# Editing a minibinder against a Frischella NUDIX protein

Target, a NUDIX domain-containing protein from Frischella: MQTNKKFRVAAVIENRYGEYLFMRENDDDYLILPGGEKENNEDYMETCKRELLEELGIHINELVFLGLIENFYILNNQKIEETLVIFKGYYHNQLTYHEDNIKREFFWINIHSHAKHFKIKPSNIVNFLIQQKNYMVYREKI

Starting binder, 91 residues: MKEILTADDFVELLDQLKKRISEDEELVFSIETEKKGKKYIFTIKGQGKISDKILDLVGEILVEIVKKKLPDGFSFEVNTVNSKGEKRRVN

The binder's first helix lay across the target's Tyr44, Phe65, Leu68 and Phe87, reaching Glu70 and Glu81. The following loop and strand ran beside the target's C-terminal stretch, Asn134 to Lys141. All structures and binding effects here were computed from models, and none was measured.

Each variant was compared with the current lead, initially the starting binder. Edited residues belong to the binder, and the residues they touch belong to the target.

## Variant 1

Serine 30 to alanine came with glutamine 47 to leucine. Ser30 had grazed Asn134, Tyr135 and Met136, while Gln47 had no stable partner. After these edits, the binder was predicted to bind as before. Both new side chains packed against Met136, apparently for little gain.

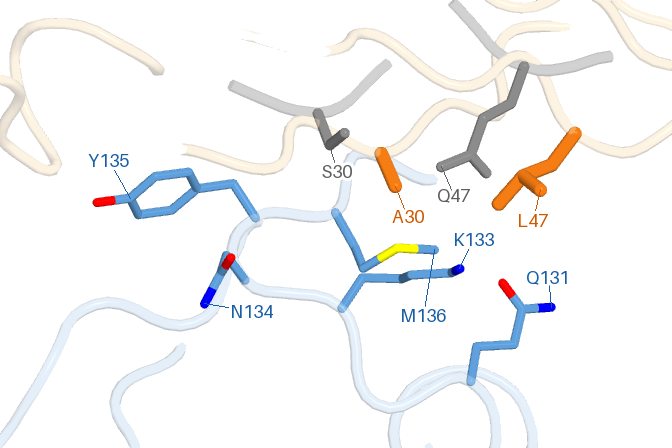
Serine 30 to alanine and glutamine 47 to leucine near Met136, with old side chains gray, new ones orange and target residues blue. Only one of the repeated predictions is pictured each time, with dashes for its possible hydrogen bonds; a bond that most other predictions lack is treated as absent in the text.

## Variant 2

The edits were aspartate 8 to tyrosine, leucine 14 to tyrosine, aspartate 24 to phenylalanine and glutamine 47 to aspartate. Asp8 had touched Tyr44 near the like-charged Asp43, Leu14 had touched Leu68, and Asp24 had salt-bridged Lys141. The predicted effect on binding was null. Tyr14 added a hydrogen bond to Glu70 and Tyr8 removed the repulsion, but the lost salt bridge may have offset both.

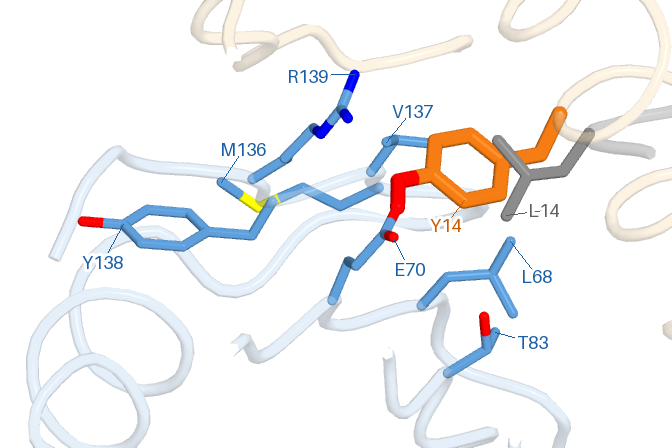
Leucine 14 to tyrosine near Leu68, Glu70 and Val137.

## Variant 3

This variant changed leucine 13 to methionine, leucine 27 to isoleucine, phenylalanine 29 to tryptophan and glutamine 47 to arginine. Only Leu27 and Phe29 had brushed the target, along its C-terminal stretch. In the model, the set seemed binding-neutral. Ile27 and Trp29 paired backbones with Arg139 and Val137, bonds that require no particular side chain.

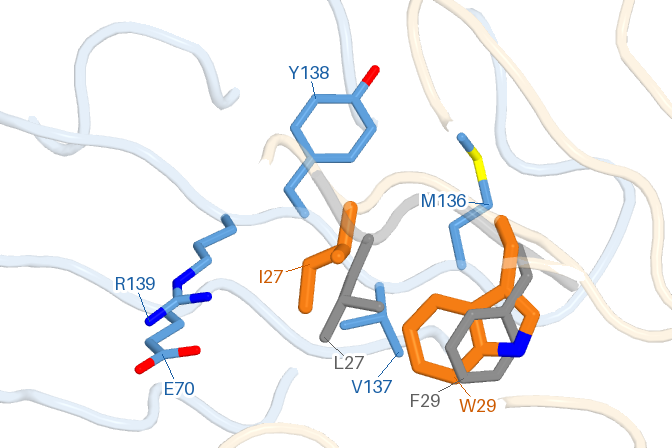
Leucine 27 to isoleucine and phenylalanine 29 to tryptophan beside Val137 and Arg139.

## Variant 4

Phenylalanine 10 to glutamate accompanied leucine 27 to valine. Phe10 had rested on Phe65, and Leu27 had skimmed Val137 to Arg139. The binder was predicted to bind more loosely. Val27 paired backbones with Arg139. Glu10 still met Phe65, but placing a charge against this hydrophobic patch was probably costly.

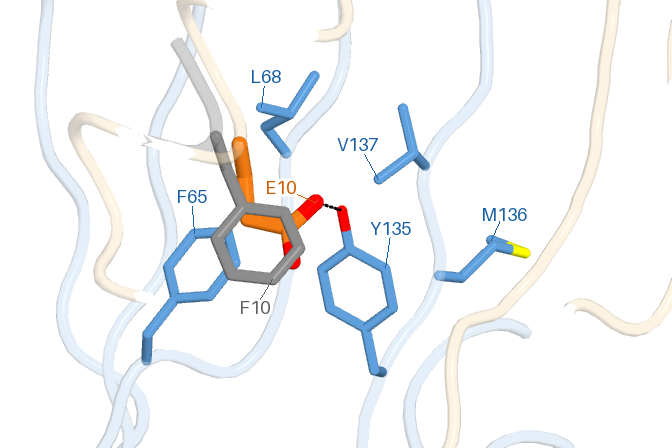
Phenylalanine 10 to glutamate near Phe65 and Leu68.

## Variant 5

Here the edits were phenylalanine 10 to methionine, valine 11 to tryptophan, serine 30 to tyrosine and glutamine 47 to tryptophan. Phe10 had contacted Phe65, and Val11 had contacted Tyr44 and Leu68. The computed effect was strongly unfavorable, and the binder could not be placed reliably. Crowding by Trp11 was a plausible but untested cause.

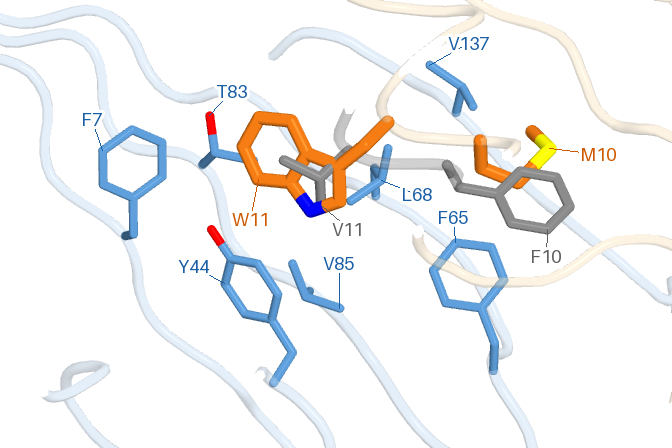
Valine 11 to tryptophan and phenylalanine 10 to methionine near Tyr44, Phe65 and Leu68.

## Variant 6

Leucine 14 to tyrosine, at the Leu68 contact, was paired with leucine 27 to valine, near Val137. The modelled pair seemed binding-neutral. Tyr14 kept Leu68 and hydrogen-bonded to Glu70, while the binder's Val11 lost Leu68. Val27 appeared tolerated, pointing to Glu10 as the likelier problem in variant 4.

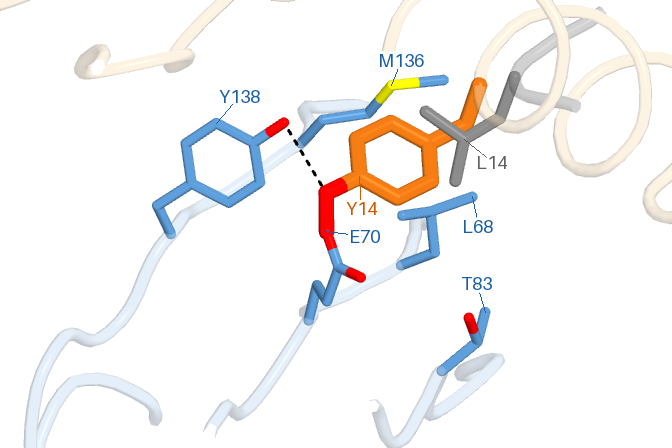
Leucine 14 to tyrosine beside Leu68 and Glu70.

## Variant 7

Leucine 14 to histidine and aspartate 24 to glutamate altered the residues touching Leu68 and Lys141, respectively. Binding was expected to stay as before. Glu24 preserved the salt bridge, and His14 hydrogen-bonded to Glu70, again without evident benefit.

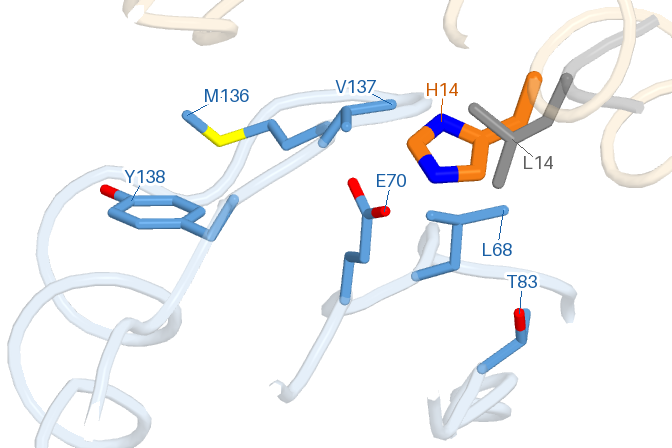
Leucine 14 to histidine beside Leu68 and Glu70.

## Variant 8

Serine 22 to aspartate joined glutamate 25 to aspartate in the binder's loop. Ser22 had made a backbone hydrogen bond to Arg139, which Glu25 only brushed. The predicted effect was null. Both aspartates bonded to Arg139 through the backbone, so their side chains probably mattered little.

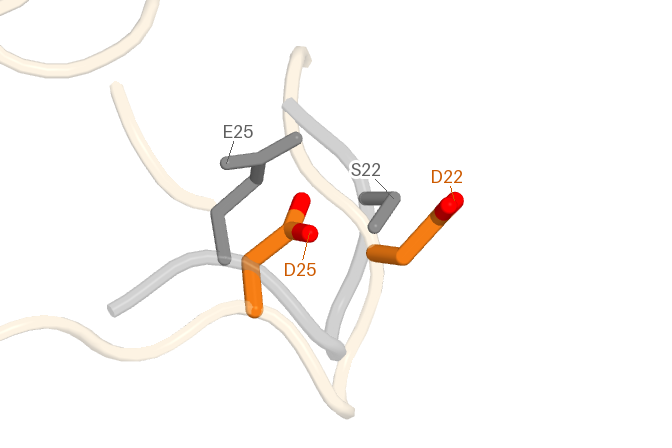
Glutamate 25 to aspartate and serine 22 to aspartate, with no target residue close enough to draw.

## Variant 9

Phenylalanine 10 to isoleucine came with glutamate 23 to glutamine. Phe10 had touched Phe65, and Glu23 had made backbone bonds to Arg139 and Lys141. The prediction seemed binding-neutral. Gln23 lost those bonds, while Ile10 touched Phe65 and Leu68, suggesting that a nonaromatic hydrophobe could serve here.

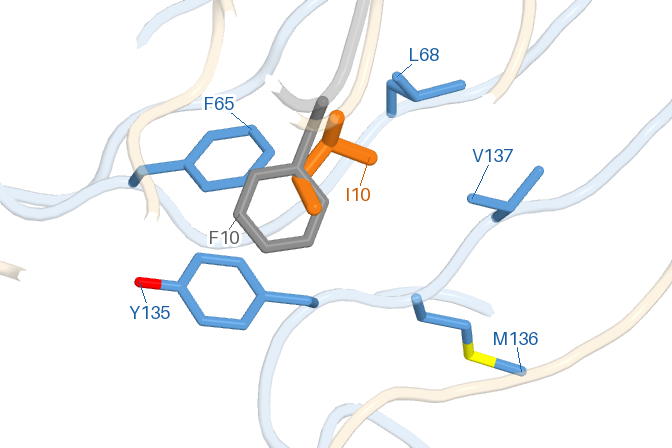
Phenylalanine 10 to isoleucine near Phe65 and Leu68.

## Variant 10

Methionine 1 to serine and aspartate 15 to methionine replaced residues with no lasting target contact. The binder was predicted to bind tighter, and this became the current lead. Ser1 remained free, whereas Met15 packed against Phe7. Trading a charge for a flexible hydrophobe beside that ring likely explained the gain.

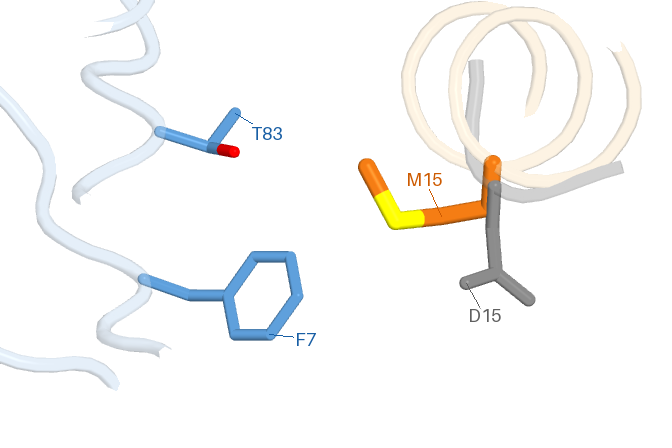
Aspartate 15 to methionine near Phe7 and Thr83.

## Variant 11

Leucine 5 to valine accompanied valine 11 to isoleucine. Leu5 had lacked a stable partner, while Val11 had nestled among Phe7, Tyr44 and Leu68. The computed effect was strongly unfavorable. Val5 gained a backbone bond to Tyr135, Ile11 exchanged Phe7 for Val85, and the binder's Asp8 lost its bond to the Tyr44 backbone. Extra bulk at position 11 may have shifted the helix.

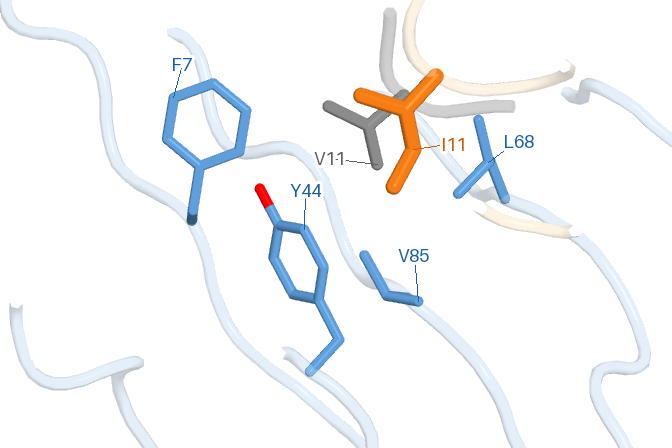
Valine 11 to isoleucine among Phe7, Tyr44, Leu68 and Val85.

## Variant 12

The edits were alanine 7 to methionine and aspartate 8 to tyrosine. Ala7 had sat against Phe65 and Phe87, and Asp8 had bonded to the Tyr44 backbone. In the model, the pair seemed to hurt binding badly. Met7 also reached Tyr44 and Val85, but Tyr8 lost the hydrogen bond, and the binder's Val11 and Met15 left Phe7. Since Tyr8 had been tolerated in variant 2, an oversized Met7 was the stronger suspect.

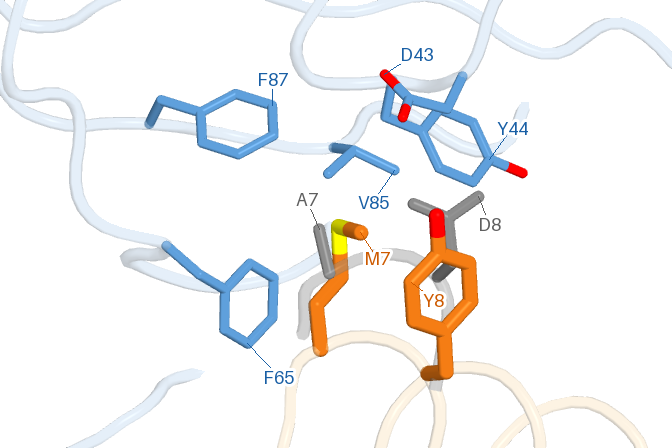
Alanine 7 to methionine and aspartate 8 to tyrosine near Tyr44, Phe65 and Phe87.

## Variant 13

This variant combined glutamate 3 to proline, leucine 14 to tyrosine, glutamine 47 to leucine and serine 83 to proline. Glu3 had hydrogen-bonded to Tyr135, Leu14 had touched Leu68 and Glu70, and the others had made little or no contact. Binding was predicted to stay as before. Tyr14 bonded to Glu70, Glu81 and Thr83, while Pro3 lost Tyr135. The new bonds may only have repaid the cost of displacing water.

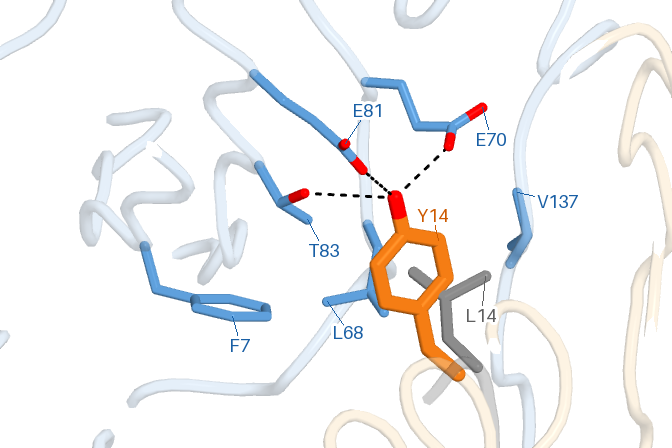
Leucine 14 to tyrosine near Glu70, Glu81 and Thr83.

## Variant 14

Here the edits were aspartate 8 to glutamate, glutamate 23 to proline, valine 28 to isoleucine and isoleucine 31 to valine. Asp8 had bonded to Tyr44, and Glu23 to Arg139 and Lys141. Val28 had touched Tyr138, and Ile31 had grazed Asn134 and Tyr135. The predicted effect was favorable, making this the current lead.

Glu8 kept the Tyr44 bond despite nearby Asp43, Pro23 kept the Arg139 bond, Ile28 stayed on Tyr138, and Val31 paired backbones with Tyr135. Better strand pairing or a stiffer loop could have helped, but no edit was isolated.

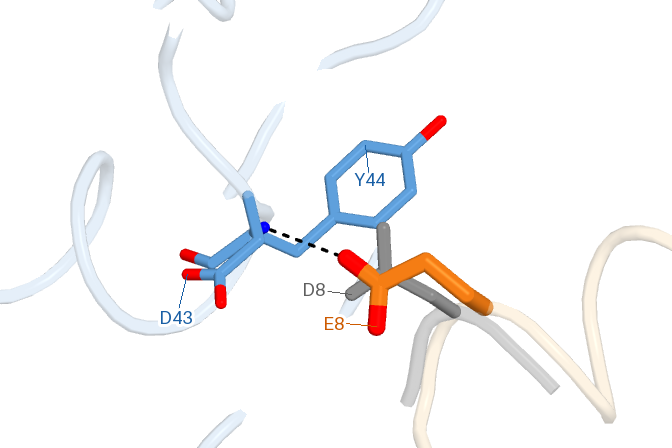
Aspartate 8 to glutamate beside Asp43 and Tyr44.

## Variant 15

Threonine 33 to isoleucine and asparagine 79 to tyrosine changed strand residues without steady target partners. The modelled pair seemed to help binding and became the current lead. Tyr79 stayed off the target, while Ile33 packed on Tyr135, probably extending the hydrophobic contact along the strand.

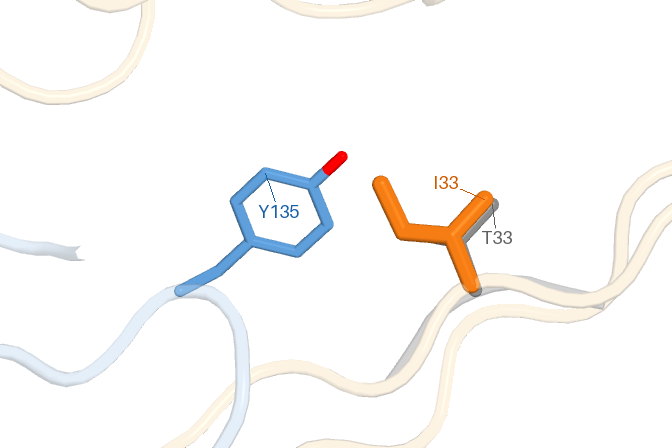
Threonine 33 to isoleucine beside Tyr135.

## Variant 16

Glutamate 3 to methionine came with lysine 18 to leucine. Glu3 had bonded to Tyr135, and Lys18 had salt-bridged Glu70 and Glu81. The binder was predicted to bind far more loosely. Met3 and Leu18 merely packed on Tyr135 and Glu70, respectively. Variant 13 had tolerated losing the Tyr135 bond, so the missing salt bridges probably mattered more.

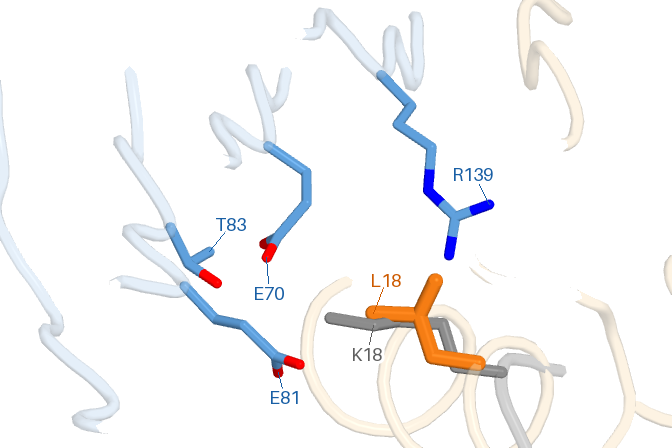
Lysine 18 to leucine near Glu70 and Glu81.

## Variant 17

The edits were alanine 7 to lysine, glutamate 25 to aspartate, glutamate 26 to alanine and glutamine 47 to aspartate. Ala7 had fitted against Tyr44, Phe65 and Phe87, while the others had contacted Arg139, Lys141 and Lys133, respectively. The computed effect was strongly unfavorable, and no dependable binding pose emerged. A long, charged Lys7 in that aromatic pocket was the likeliest cause.

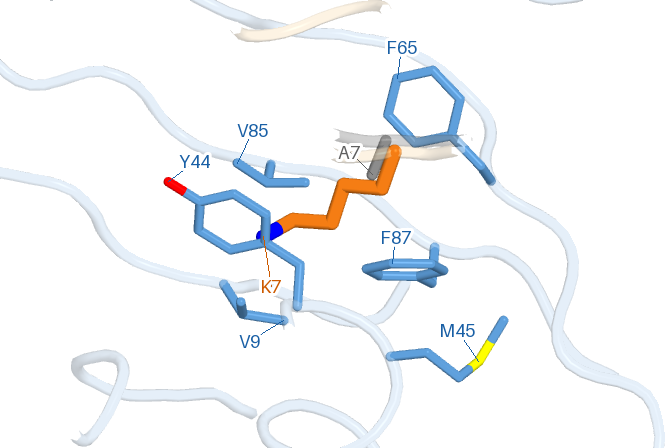
Alanine 7 to lysine, laid onto the current lead's pose, near Tyr44, Phe65 and Phe87.

## Variant 18

Glutamate 3 to tyrosine accompanied leucine 14 to isoleucine. Glu3 had bonded to Tyr135, and Leu14 had touched Leu68 and Glu70. The prediction suggested severe harm to binding. Tyr3 lay on Val64 instead, while Ile14 kept both partners and added Val137. These contacts did not explain so large a drop.

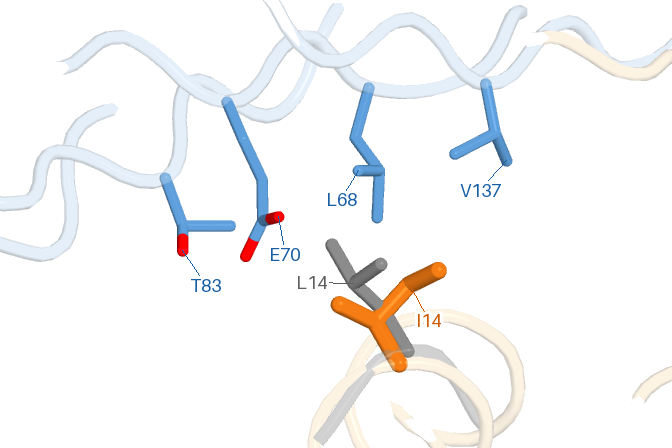
Leucine 14 to isoleucine near Leu68, Glu70 and Val137.

## Variant 19

Leucine 14 to methionine joined isoleucine 28 to serine. Leu14 had packed on Leu68 and Glu70, and Ile28 on Tyr138. The binder was expected to bind more loosely. Met14 traded Leu68 for Val137, Ser28 offered Tyr138 less nonpolar surface, and the binder's Pro23 lost its Arg139 bond. Either edit could have contributed.

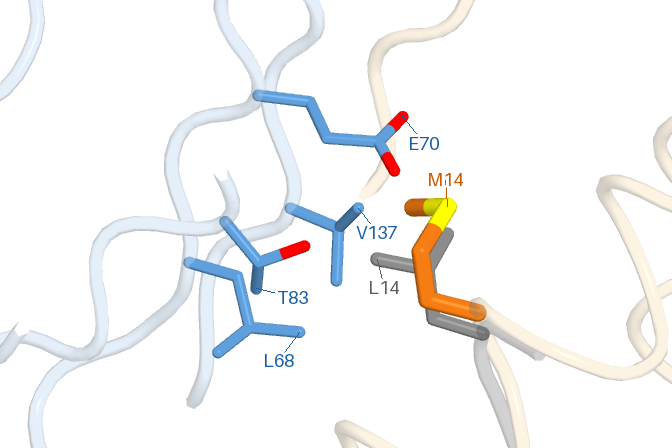
Leucine 14 to methionine near Leu68, Glu70 and Val137.

## The resulting design

Variant 15, carrying the edits from variants 10 and 14, was the best overall. It had a confidently modelled interface and was predicted to bind far better than the starting binder.

Final sequence: SKEILTAEDFVELLMQLKKRISPDEELIFSVEIEKKGKKYIFTIKGQGKISDKILDLVGEILVEIVKKKLPDGFSFEVYTVNSKGEKRRVN

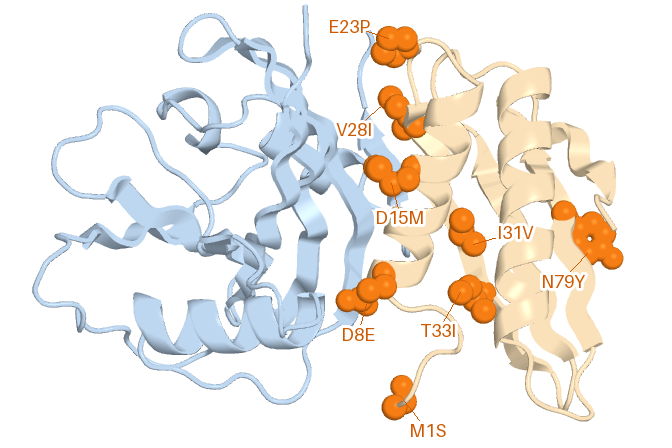
The final complex, with the target pale blue, the binder pale orange and side chains differing from the start as orange spheres.

## What this target wants

Along the binder's helix, the predictions favored small Ala7 and Val11 against the target's aromatic patch, a hydrophobe at position 10 against Phe65, and Met15 against Phe7. They also favored Lys18 between the target's Glu70 and Glu81. Leucine sufficed at position 14, where hydrogen-bonding rings brought no clear gain.

Along the binder's strand, they favored backbone pairing of positions 27, 29 and 31 with the target's Arg139, Val137 and Tyr135, plus isoleucines at 28 and 33 against Tyr138 and Tyr135.

The changes to avoid appeared to be bulk at binder positions 7 and 11, charge at 7 and 10, and loss of the positive charge at 18. Because every variant combined edits, these preferences remain inferences.